Engineer: The target is the tRNA intron endonuclease catalytic domain-containing protein from Acidianus, or possibly one domain of it: MTETKVEELLTKIMSSKISEKDLQELQAIYSNDKNFWNKISVVIDLRLRSKKAKISSKVDNLIYLYDSSGKVIGIVIIYNENEPLKINEIFKFIEIAKSSNVDAYLAIIDKYGDITYYNLSEVSLSKG

The starting binder is a nanobody: EVQLVESGGGLVQAGGSLRLSCVASGIISAAKPMAWYRQPPGNERDWVATIISRITIYADSVKGRFTVSRDNAKNTLYLQMNSLEPEDTATYYCWDYSNKIWGQGTLVTVSS

Predicted structure:
């Protein structure tokens, strides 16, 4: 139910048909999710880039990417530029991506609000 | 913490223009949603416009006359108000959805 409501509101945002009441409802539903607006902003950016992206209601800071057939082809995790990277969580997401045979991406929101995406399969990470 | 300070209000004749600024004192990601609201004298605070990422959304009463924008390098949200009408008289506030904070407000008075 909540995921369906979020998708309805995202559709309204993308088409510029969302009301202030809708925005207040969205904020109220996710009042306890510190990362909600980061997820919304990244999903909007991905959809503006013609990607099929959806917010995970189960995993904090996670976005799913889909191909045209509805198959999951990637996962995206989100960090703010000045936020400490939680290396154990990043390794966990890489392992999930590998076991699910999907690509893993890191989205960094910088202080200017620009979003940069890194393909984690192209980054060598080592455990010290 | 984030603080928001609006400026640019004043007295202007109907048909005139003003540009309001909302400067944030902390770090605000431009990807995060911000809004303009206004409170006419003796009335409730009304929504004016919202910016989410690169998408701008306006109340019907201001559509085509007002433009919201932001300069991320200056950590500043703008509201360009054109073709002002006496009904636009209000204290204008910026709103940060993420931090749930209001600015202090800036008064706009539009005379006929």
């Amino acid at each position: 139910m909540t995921e369906t409501k979020v998708e309805e509101l995202l559709t309204k945002i993308m088409s510029s048909k969302i009301s202030e009441k809708d925005l207040q409802e969205l904020q109220a539903i996710y009042s306890n999710d510190k990362n909600f607006w980061n997820k919304i902003s990244v999903v909007i950016d991905l959809r503006l880039r013609s990607k099929k992206a959806k917010i995970s209601s189960k995993v904090d800071n996670l976005i799913y990417l889909y191909d045209s057939s509805g198959k999951v082809i990637g996962i995206v995790i989100i960090y703010n530029e000045n936020e400490p990277l939680k290396i154990n969580e990043i390794f966990k997401f890489i392992e999930i991506a590998k076991s699910s045979n999907v690509d893993a991406y890191l989205a960094i929101i910088d202080k200017y609000g620009d979003i940069t995406y890194y393909n984690l399969s192209e980054v060598s990470l080592s455990k010290g | 913490e984030v603080q928001l300070v609006e400026s640019g209000g004043g007295l202007v004749q109907a048909g005139g223009s003003l540009r309001l600024s909302c400067v944030a004192s902390g770090i605000i990601s431009a990807a995060k949603p911000m809004a303009w609201y206004r409170q006419p004298p003796g009335n409730e605070r009304d929504w004016v416009a919202t910016i989410i990422s690169r998408i701008t959304i306006y109340a019907d009463s201001v559509k085509g006359r007002f433009t919201v924008s932001r300069d991320n390098a200056k950590n500043t949200l703008y509201l360009q108000m054109n073709s002002l009408e006496p009904e636009d008289t209000a204290t204008y506030y910026c709103w940060d959805y993420s931090n749930k904070i209001w600015g202090q407000g800036t008064l706009v008075t539009v005379s006929s």

Where does it sit?

Analyst: Mostly against helices bearing the target's I13, L23, Q27, W37, S41 and I44, with the binder's framework reaching the target's Y112 loop. Numbering is sequential along each chain, not an antibody scheme. Nothing here has been made or assayed, and all structures and outcomes are computed.

Engineer: The first trial is S98→D in the binder's CDR3, where serine grazes the target's Q27 and W37. What happens?

Analyst: It is neither a better nor a poorer predicted binder. Aspartate rests against the target's W37 with no apparent charge partner. The parent sequence, meaning the best so far, stays.

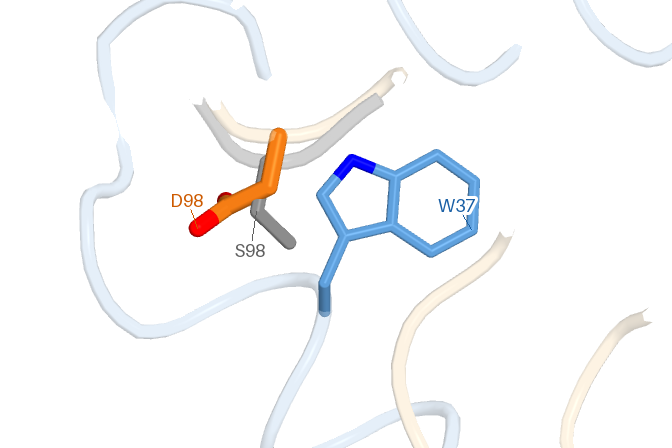
S98→D beside the target's W37, with the old side chain gray, the new one orange and target residues blue. Dashes in these pictures mark polar contacts in a single prediction; only those that persist from model to model count as bonds in the text.

Engineer: And T56→S in CDR2? Threonine only brushes the target's S16.

Analyst: Predicted binding is about level, so threonine stays. Serine makes the same faint contact, suggesting the methyl group contributes little.

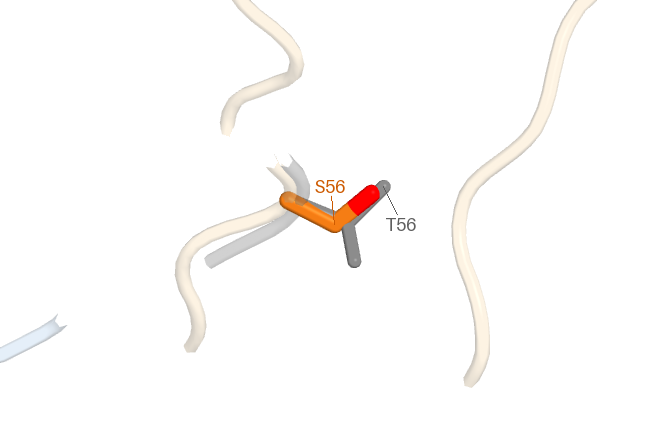
T56→S, with no target residue near enough to draw.

Engineer: CDR2's I55 lies against the target's I13, M14 and I44. What about I55→V?

Analyst: The result is a comparable predicted binder and is not kept. Valine touches the target's I13 and L48, perhaps trading one set of hydrophobic contacts for an equivalent one.

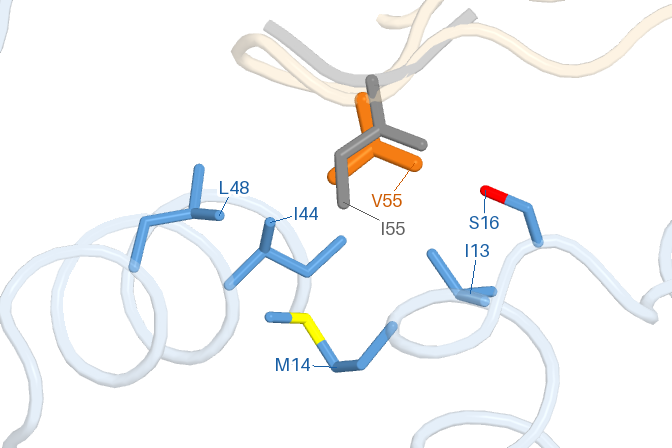
I55→V among the target's I13, M14, I44 and L48.

Engineer: In CDR1, K32 skims the target's N38 and S41. How does K32→F do?

Analyst: It ties with the parent sequence as a predicted binder, so lysine remains. The ring meets the target's N38, which apparently adds little.

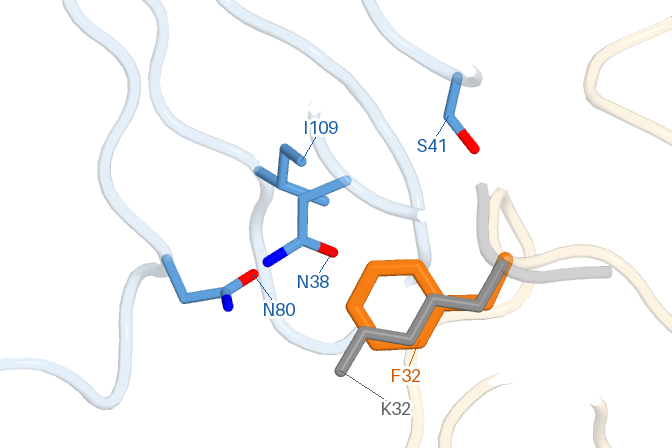
K32→F near the target's N38 and S41.

Engineer: Suppose K32→Y comes with S53→H in CDR2, where serine just reaches the target's S41 and I44?

Analyst: That is a better predicted binder, and both changes enter the parent sequence. Tyrosine leans on the target's W37, which the binder's Y97 leaves. Histidine contacts the target's I44 and I115 and hydrogen-bonds to D45. Rings with polar groups plausibly suit this mixed surface, though the trial cannot divide the credit.

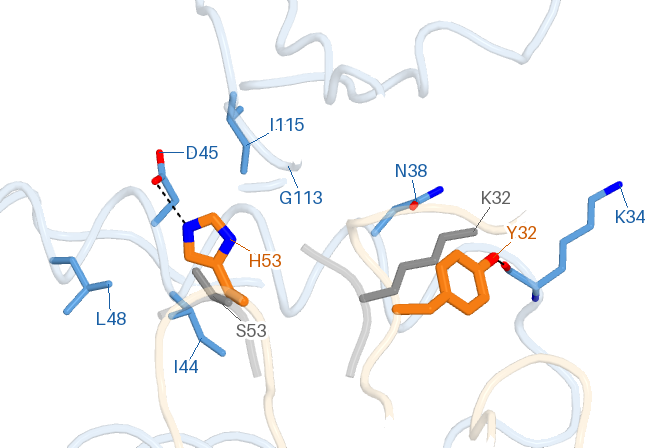
S53→H and K32→Y with the target's K34, N38, I44, D45 and I115.

Engineer: Next are P33→V in CDR1, with T50→K and I52→L in CDR2. Proline touches the target's W37, threonine grazes L23, and isoleucine meets I13.

Analyst: Together they make a far poorer predicted binder and are dropped. Valine keeps the target's W37, lysine forms a salt bridge with E20, and leucine spans I13 and L23. However, the binder's Y32, W47 and A73 lose contacts. Removing a rigid proline or crowding in lysine may shift the fit.

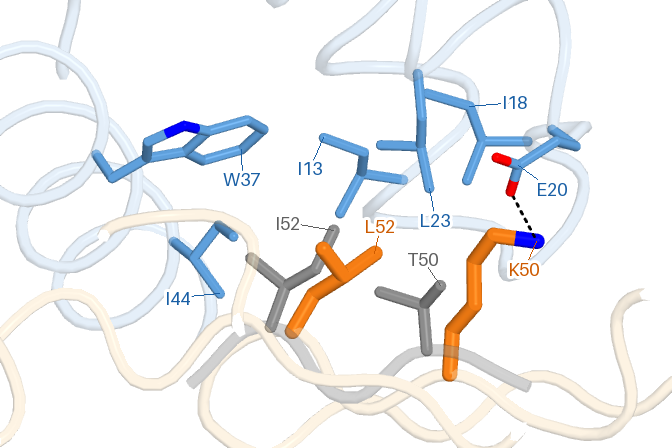
I52→L and T50→K near the target's I13, E20, L23 and W37.

Engineer: What about T50→L, R54→M and T56→D in CDR2? The old residues lightly touch the target: T50 at L23, R54 at D45, L48 and D114, and T56 at S16.

Analyst: This one is a poorer predicted binder, so none is retained. Leucine settles on the target's L23 and aspartate's backbone hydrogen-bonds to S16, but methionine finds no lasting partner. Swapping a positive charge for a negative one on a loop near the target's aspartates may hurt.

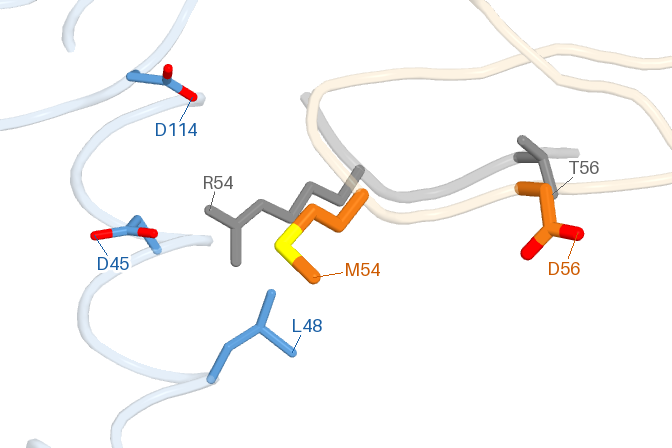
R54→M and T56→D with the target's D45, L48 and D114.

Engineer: And I52→W with R54→L? The isoleucine sits on the target's I13, and the arginine hovers by D45, L48 and D114.

Analyst: The pair yields a poorer predicted binder and is set aside. Tryptophan spreads across the target's I13, L23, W37, I40 and I44, while leucine makes no stable contact. The binder's H53 loses the target's I44 and D45. The bulky ring may displace its neighbor, or the arginine may be missed.

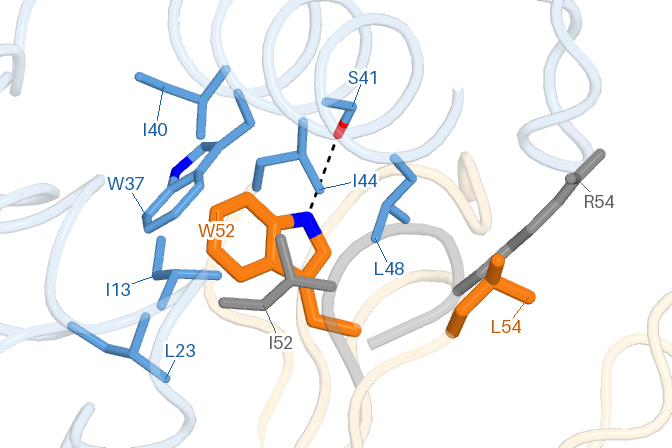
I52→W and R54→L with the target's I13, L23, W37, I40 and I44.

Engineer: How does I55→V fare with Y32 and H53 in the binder? Isoleucine still touches the target's I13, M14 and I44.

Analyst: It is much the same predicted binder, so isoleucine stays. Valine again meets the target's I13 and L48, and the binder's I52 picks up I44, possibly compensating.

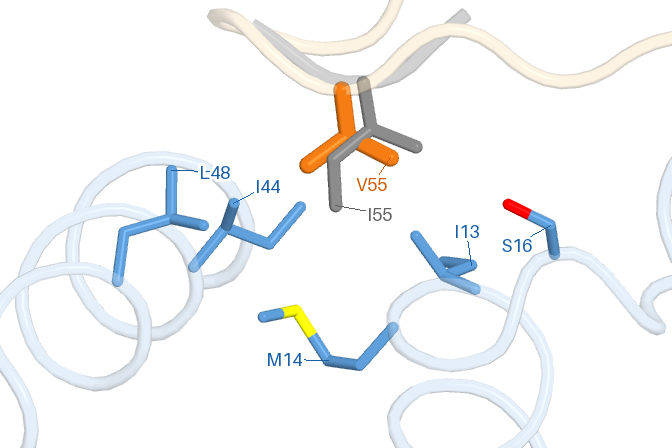
I55→V beside the target's I13, M14, I44 and L48.

Engineer: What of I28→V in CDR1, where isoleucine has no persistent target contact?

Analyst: Predicted binding hardly moves, and the parent sequence stands. Valine also stays clear of the target, which probably explains the tolerance.

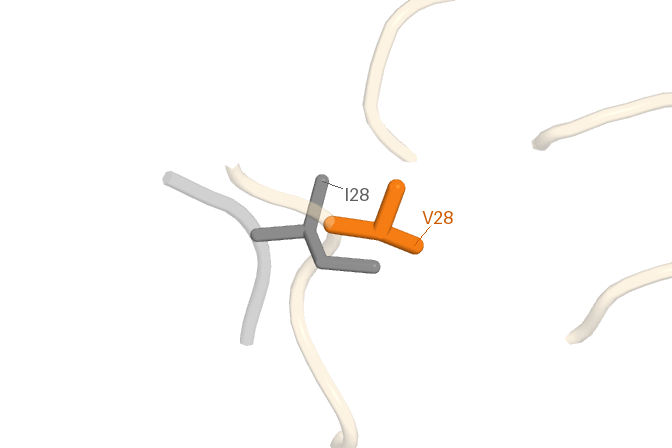
I28→V, with no target residue within drawing range.

Engineer: Now take A31→V in CDR1, I57→V in CDR2 and Y97→L in CDR3. Alanine touches the target's N38, and its backbone hydrogen-bonds to S41. Isoleucine rests on the target's I18. Tyrosine lies against the target's Q27, with backbone hydrogen bonds to Q27 and Y30.

Analyst: A far better predicted binder results, and it becomes the parent sequence. The binder's V31 fits against the target's S41 and I109, its V57 keeps I18, and its L97 meets Q27, S31 and W37. The binder's Y32 and P33 also gain the target's K34 and Q27, respectively. Snugger nonpolar packing may outweigh the lost hydrogen bonds, but no change is isolated here.

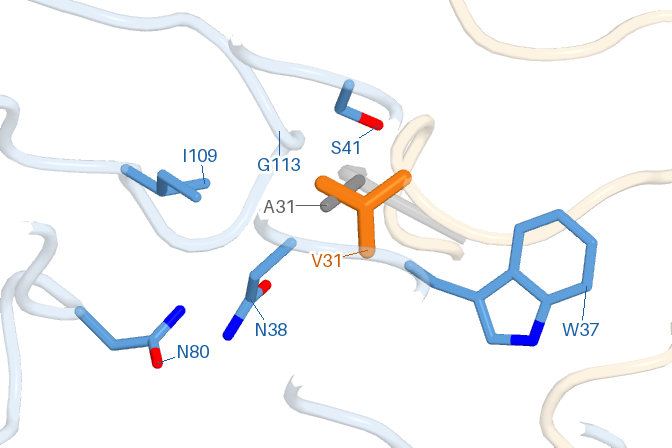
A31→V near the target's W37, N38, S41 and I109.

Engineer: CDR1's S29 brushes the target's K111, Y112 and G113. What does S29→T do?

Analyst: It gives a far poorer predicted binder, so serine stays. Threonine holds no contact, and the binder's V31, P33 and L97 lose the target's S41, Q27 and S31, respectively. Its branched side chain may reshape CDR1, although the local contacts do not explain so large a drop.

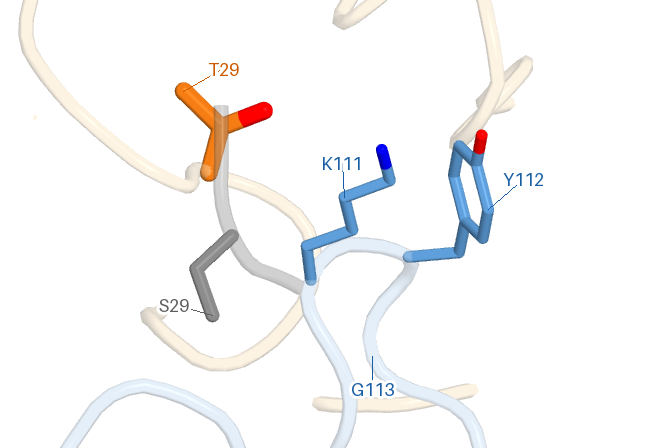
S29→T beside the target's K111, Y112 and G113.

Engineer: And I55→V in the current parent sequence, where isoleucine touches the target's I13, I44 and L48?

Analyst: Here it is a better predicted binder, and valine is carried forward. It keeps those partners and adds the target's M14, while the binder's I52 gains I44 and its H53 gains S41. The shorter side chain may let CDR2 settle closer in this background. A change that was neutral twice can matter once other positions differ.

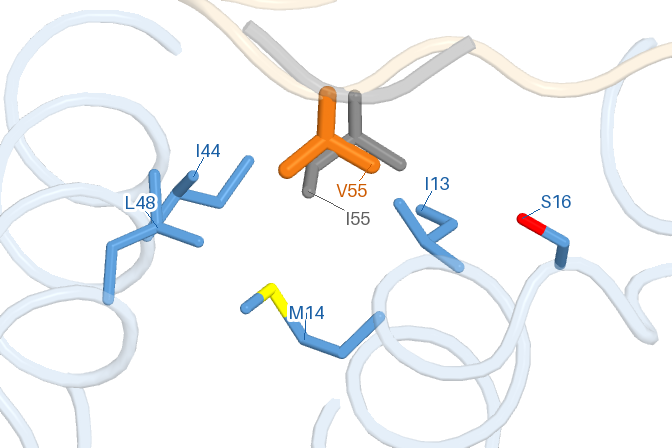
I55→V with the target's I13, M14, I44 and L48.

Engineer: What about reverting with V31→A? The binder's valine now contacts the target's K34, W37, S41 and I109.

Analyst: Alanine makes it a far poorer predicted binder, so valine remains. Only a backbone hydrogen bond to the target's S41 takes the place of that packing. The binder's Y32 also loses its bonds to the target's backbone, and its P33 leaves Q27. This single change suggests that valine's bulk anchors CDR1.

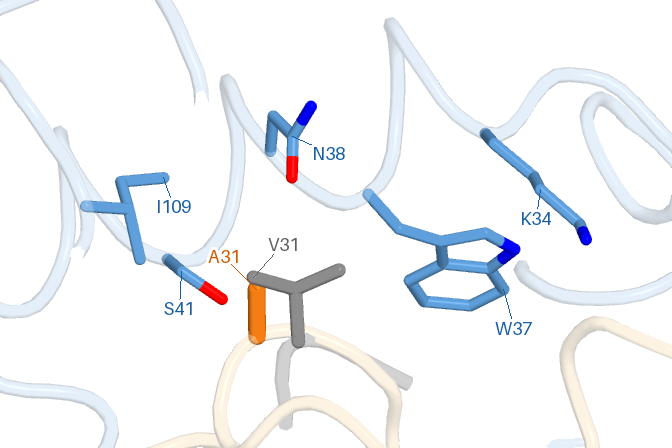
V31→A among the target's K34, W37, S41 and I109.

Engineer: And H53→S? The binder's histidine touches the target's S41, I44 and I115 and hydrogen-bonds to D45.

Analyst: The two are roughly equal predicted binders, and histidine stays. Serine retains only the target's S41 and I44, so the D45 bond looks dispensable. That hints that K32→Y drove their joint gain, though the background has since changed.

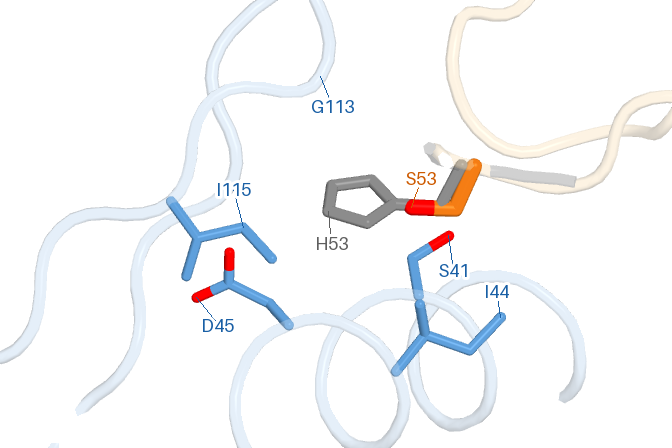
H53→S near the target's S41, I44, D45 and I115.

Engineer: How about H53→M, replacing the same histidine contacts?

Analyst: That is a far poorer predicted binder and is discarded. Methionine touches only the target's S41, and the binder's V31, Y32 and P33 each lose a contact. Since serine is tolerated, the missing D45 bond is an unlikely cause. A long nonpolar chain may fit badly here and disturb CDR1.

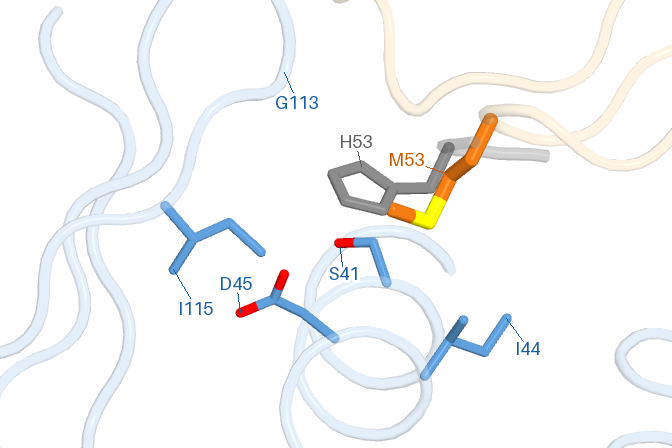
H53→M near the target's S41, I44, D45 and I115.

Engineer: Consider Y32→K, V57→I and L97→Y together. Tyrosine lies on the target's K34 and W37 and hydrogen-bonds to the D33 and K34 backbone. Valine touches the target's I13 and I18, and leucine its Q27 and W37.

Analyst: Restoring those starting residues produces a far poorer predicted binder, and the parent sequence holds. The binder's I57 and Y97 keep the same partners, but its K32 has none, and its V31 and I52 leave the target's W37. Losing Y32 is a plausible cause, though it is not isolated.

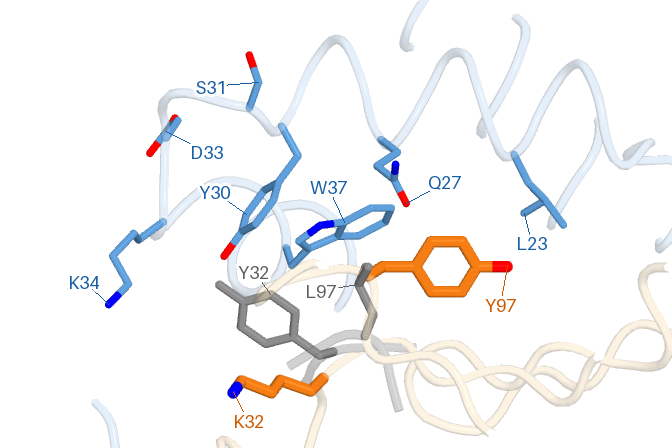
Y32→K and L97→Y with the target's Q27, D33, K34 and W37.

Engineer: What about A30→K in CDR1, H53→L, and K100→L in CDR3? Alanine touches the target's Y112, and histidine its S41, I44, D45 and I115. Lysine hydrogen-bonds to the target's N32 and S31 backbone.

Analyst: The combination is a far poorer predicted binder and is not adopted. The binder's K30 forms a salt bridge with the target's D114, and its L53 meets S41, I44 and D45. Its L100 loses contact, however, and its Y32 loses the hydrogen bonds to the target's backbone. Any of these changes could be responsible.

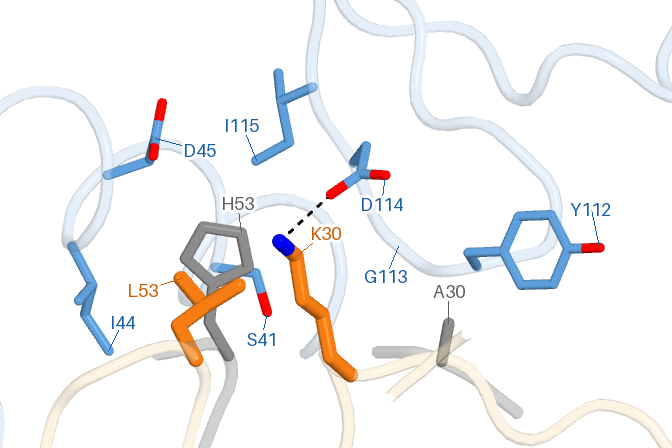
H53→L and A30→K with the target's S41, I44, D45, Y112 and D114.

Engineer: Which design is best overall?

Analyst: The one carrying A31→V, K32→Y, S53→H, I55→V, I57→V and Y97→L. It is a far better predicted binder than the start, with a confidently modelled interface: EVQLVESGGGLVQAGGSLRLSCVASGIISAVYPMAWYRQPPGNERDWVATIIHRVTVYADSVKGRFTVSRDNAKNTLYLQMNSLEPEDTATYYCWDLSNKIWGQGTLVTVSS

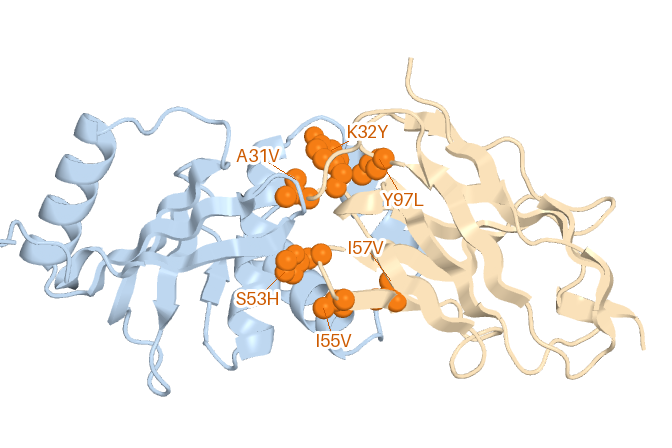
The final complex, with the target pale blue, the binder pale orange and side chains that differ from the start as orange spheres.

Engineer: So what does this target want from a binder?

Analyst: The predictions favor close packing around the target's W37. The binder's V31 has the clearest support, alongside Y32, whose ring and hydrogen bonding suit the target's D33 to W37 stretch, and P33 and L97, which bridge the target's Q27 and W37. On the target's I13, M14, I18, I44 and L48 patch, they favor modest branched side chains at binder positions 52, 55 and 57. Binder position 53 accepts histidine or serine, and position 29 prefers serine to threonine. The binder's R54 and K100 make polar contacts that seem worth keeping, though neither is changed alone.

The predictions disfavor alanine at binder position 31 and methionine at 53. They also caution, less directly, against tryptophan at 52 and against adding salt bridges at the cost of CDR1's fit.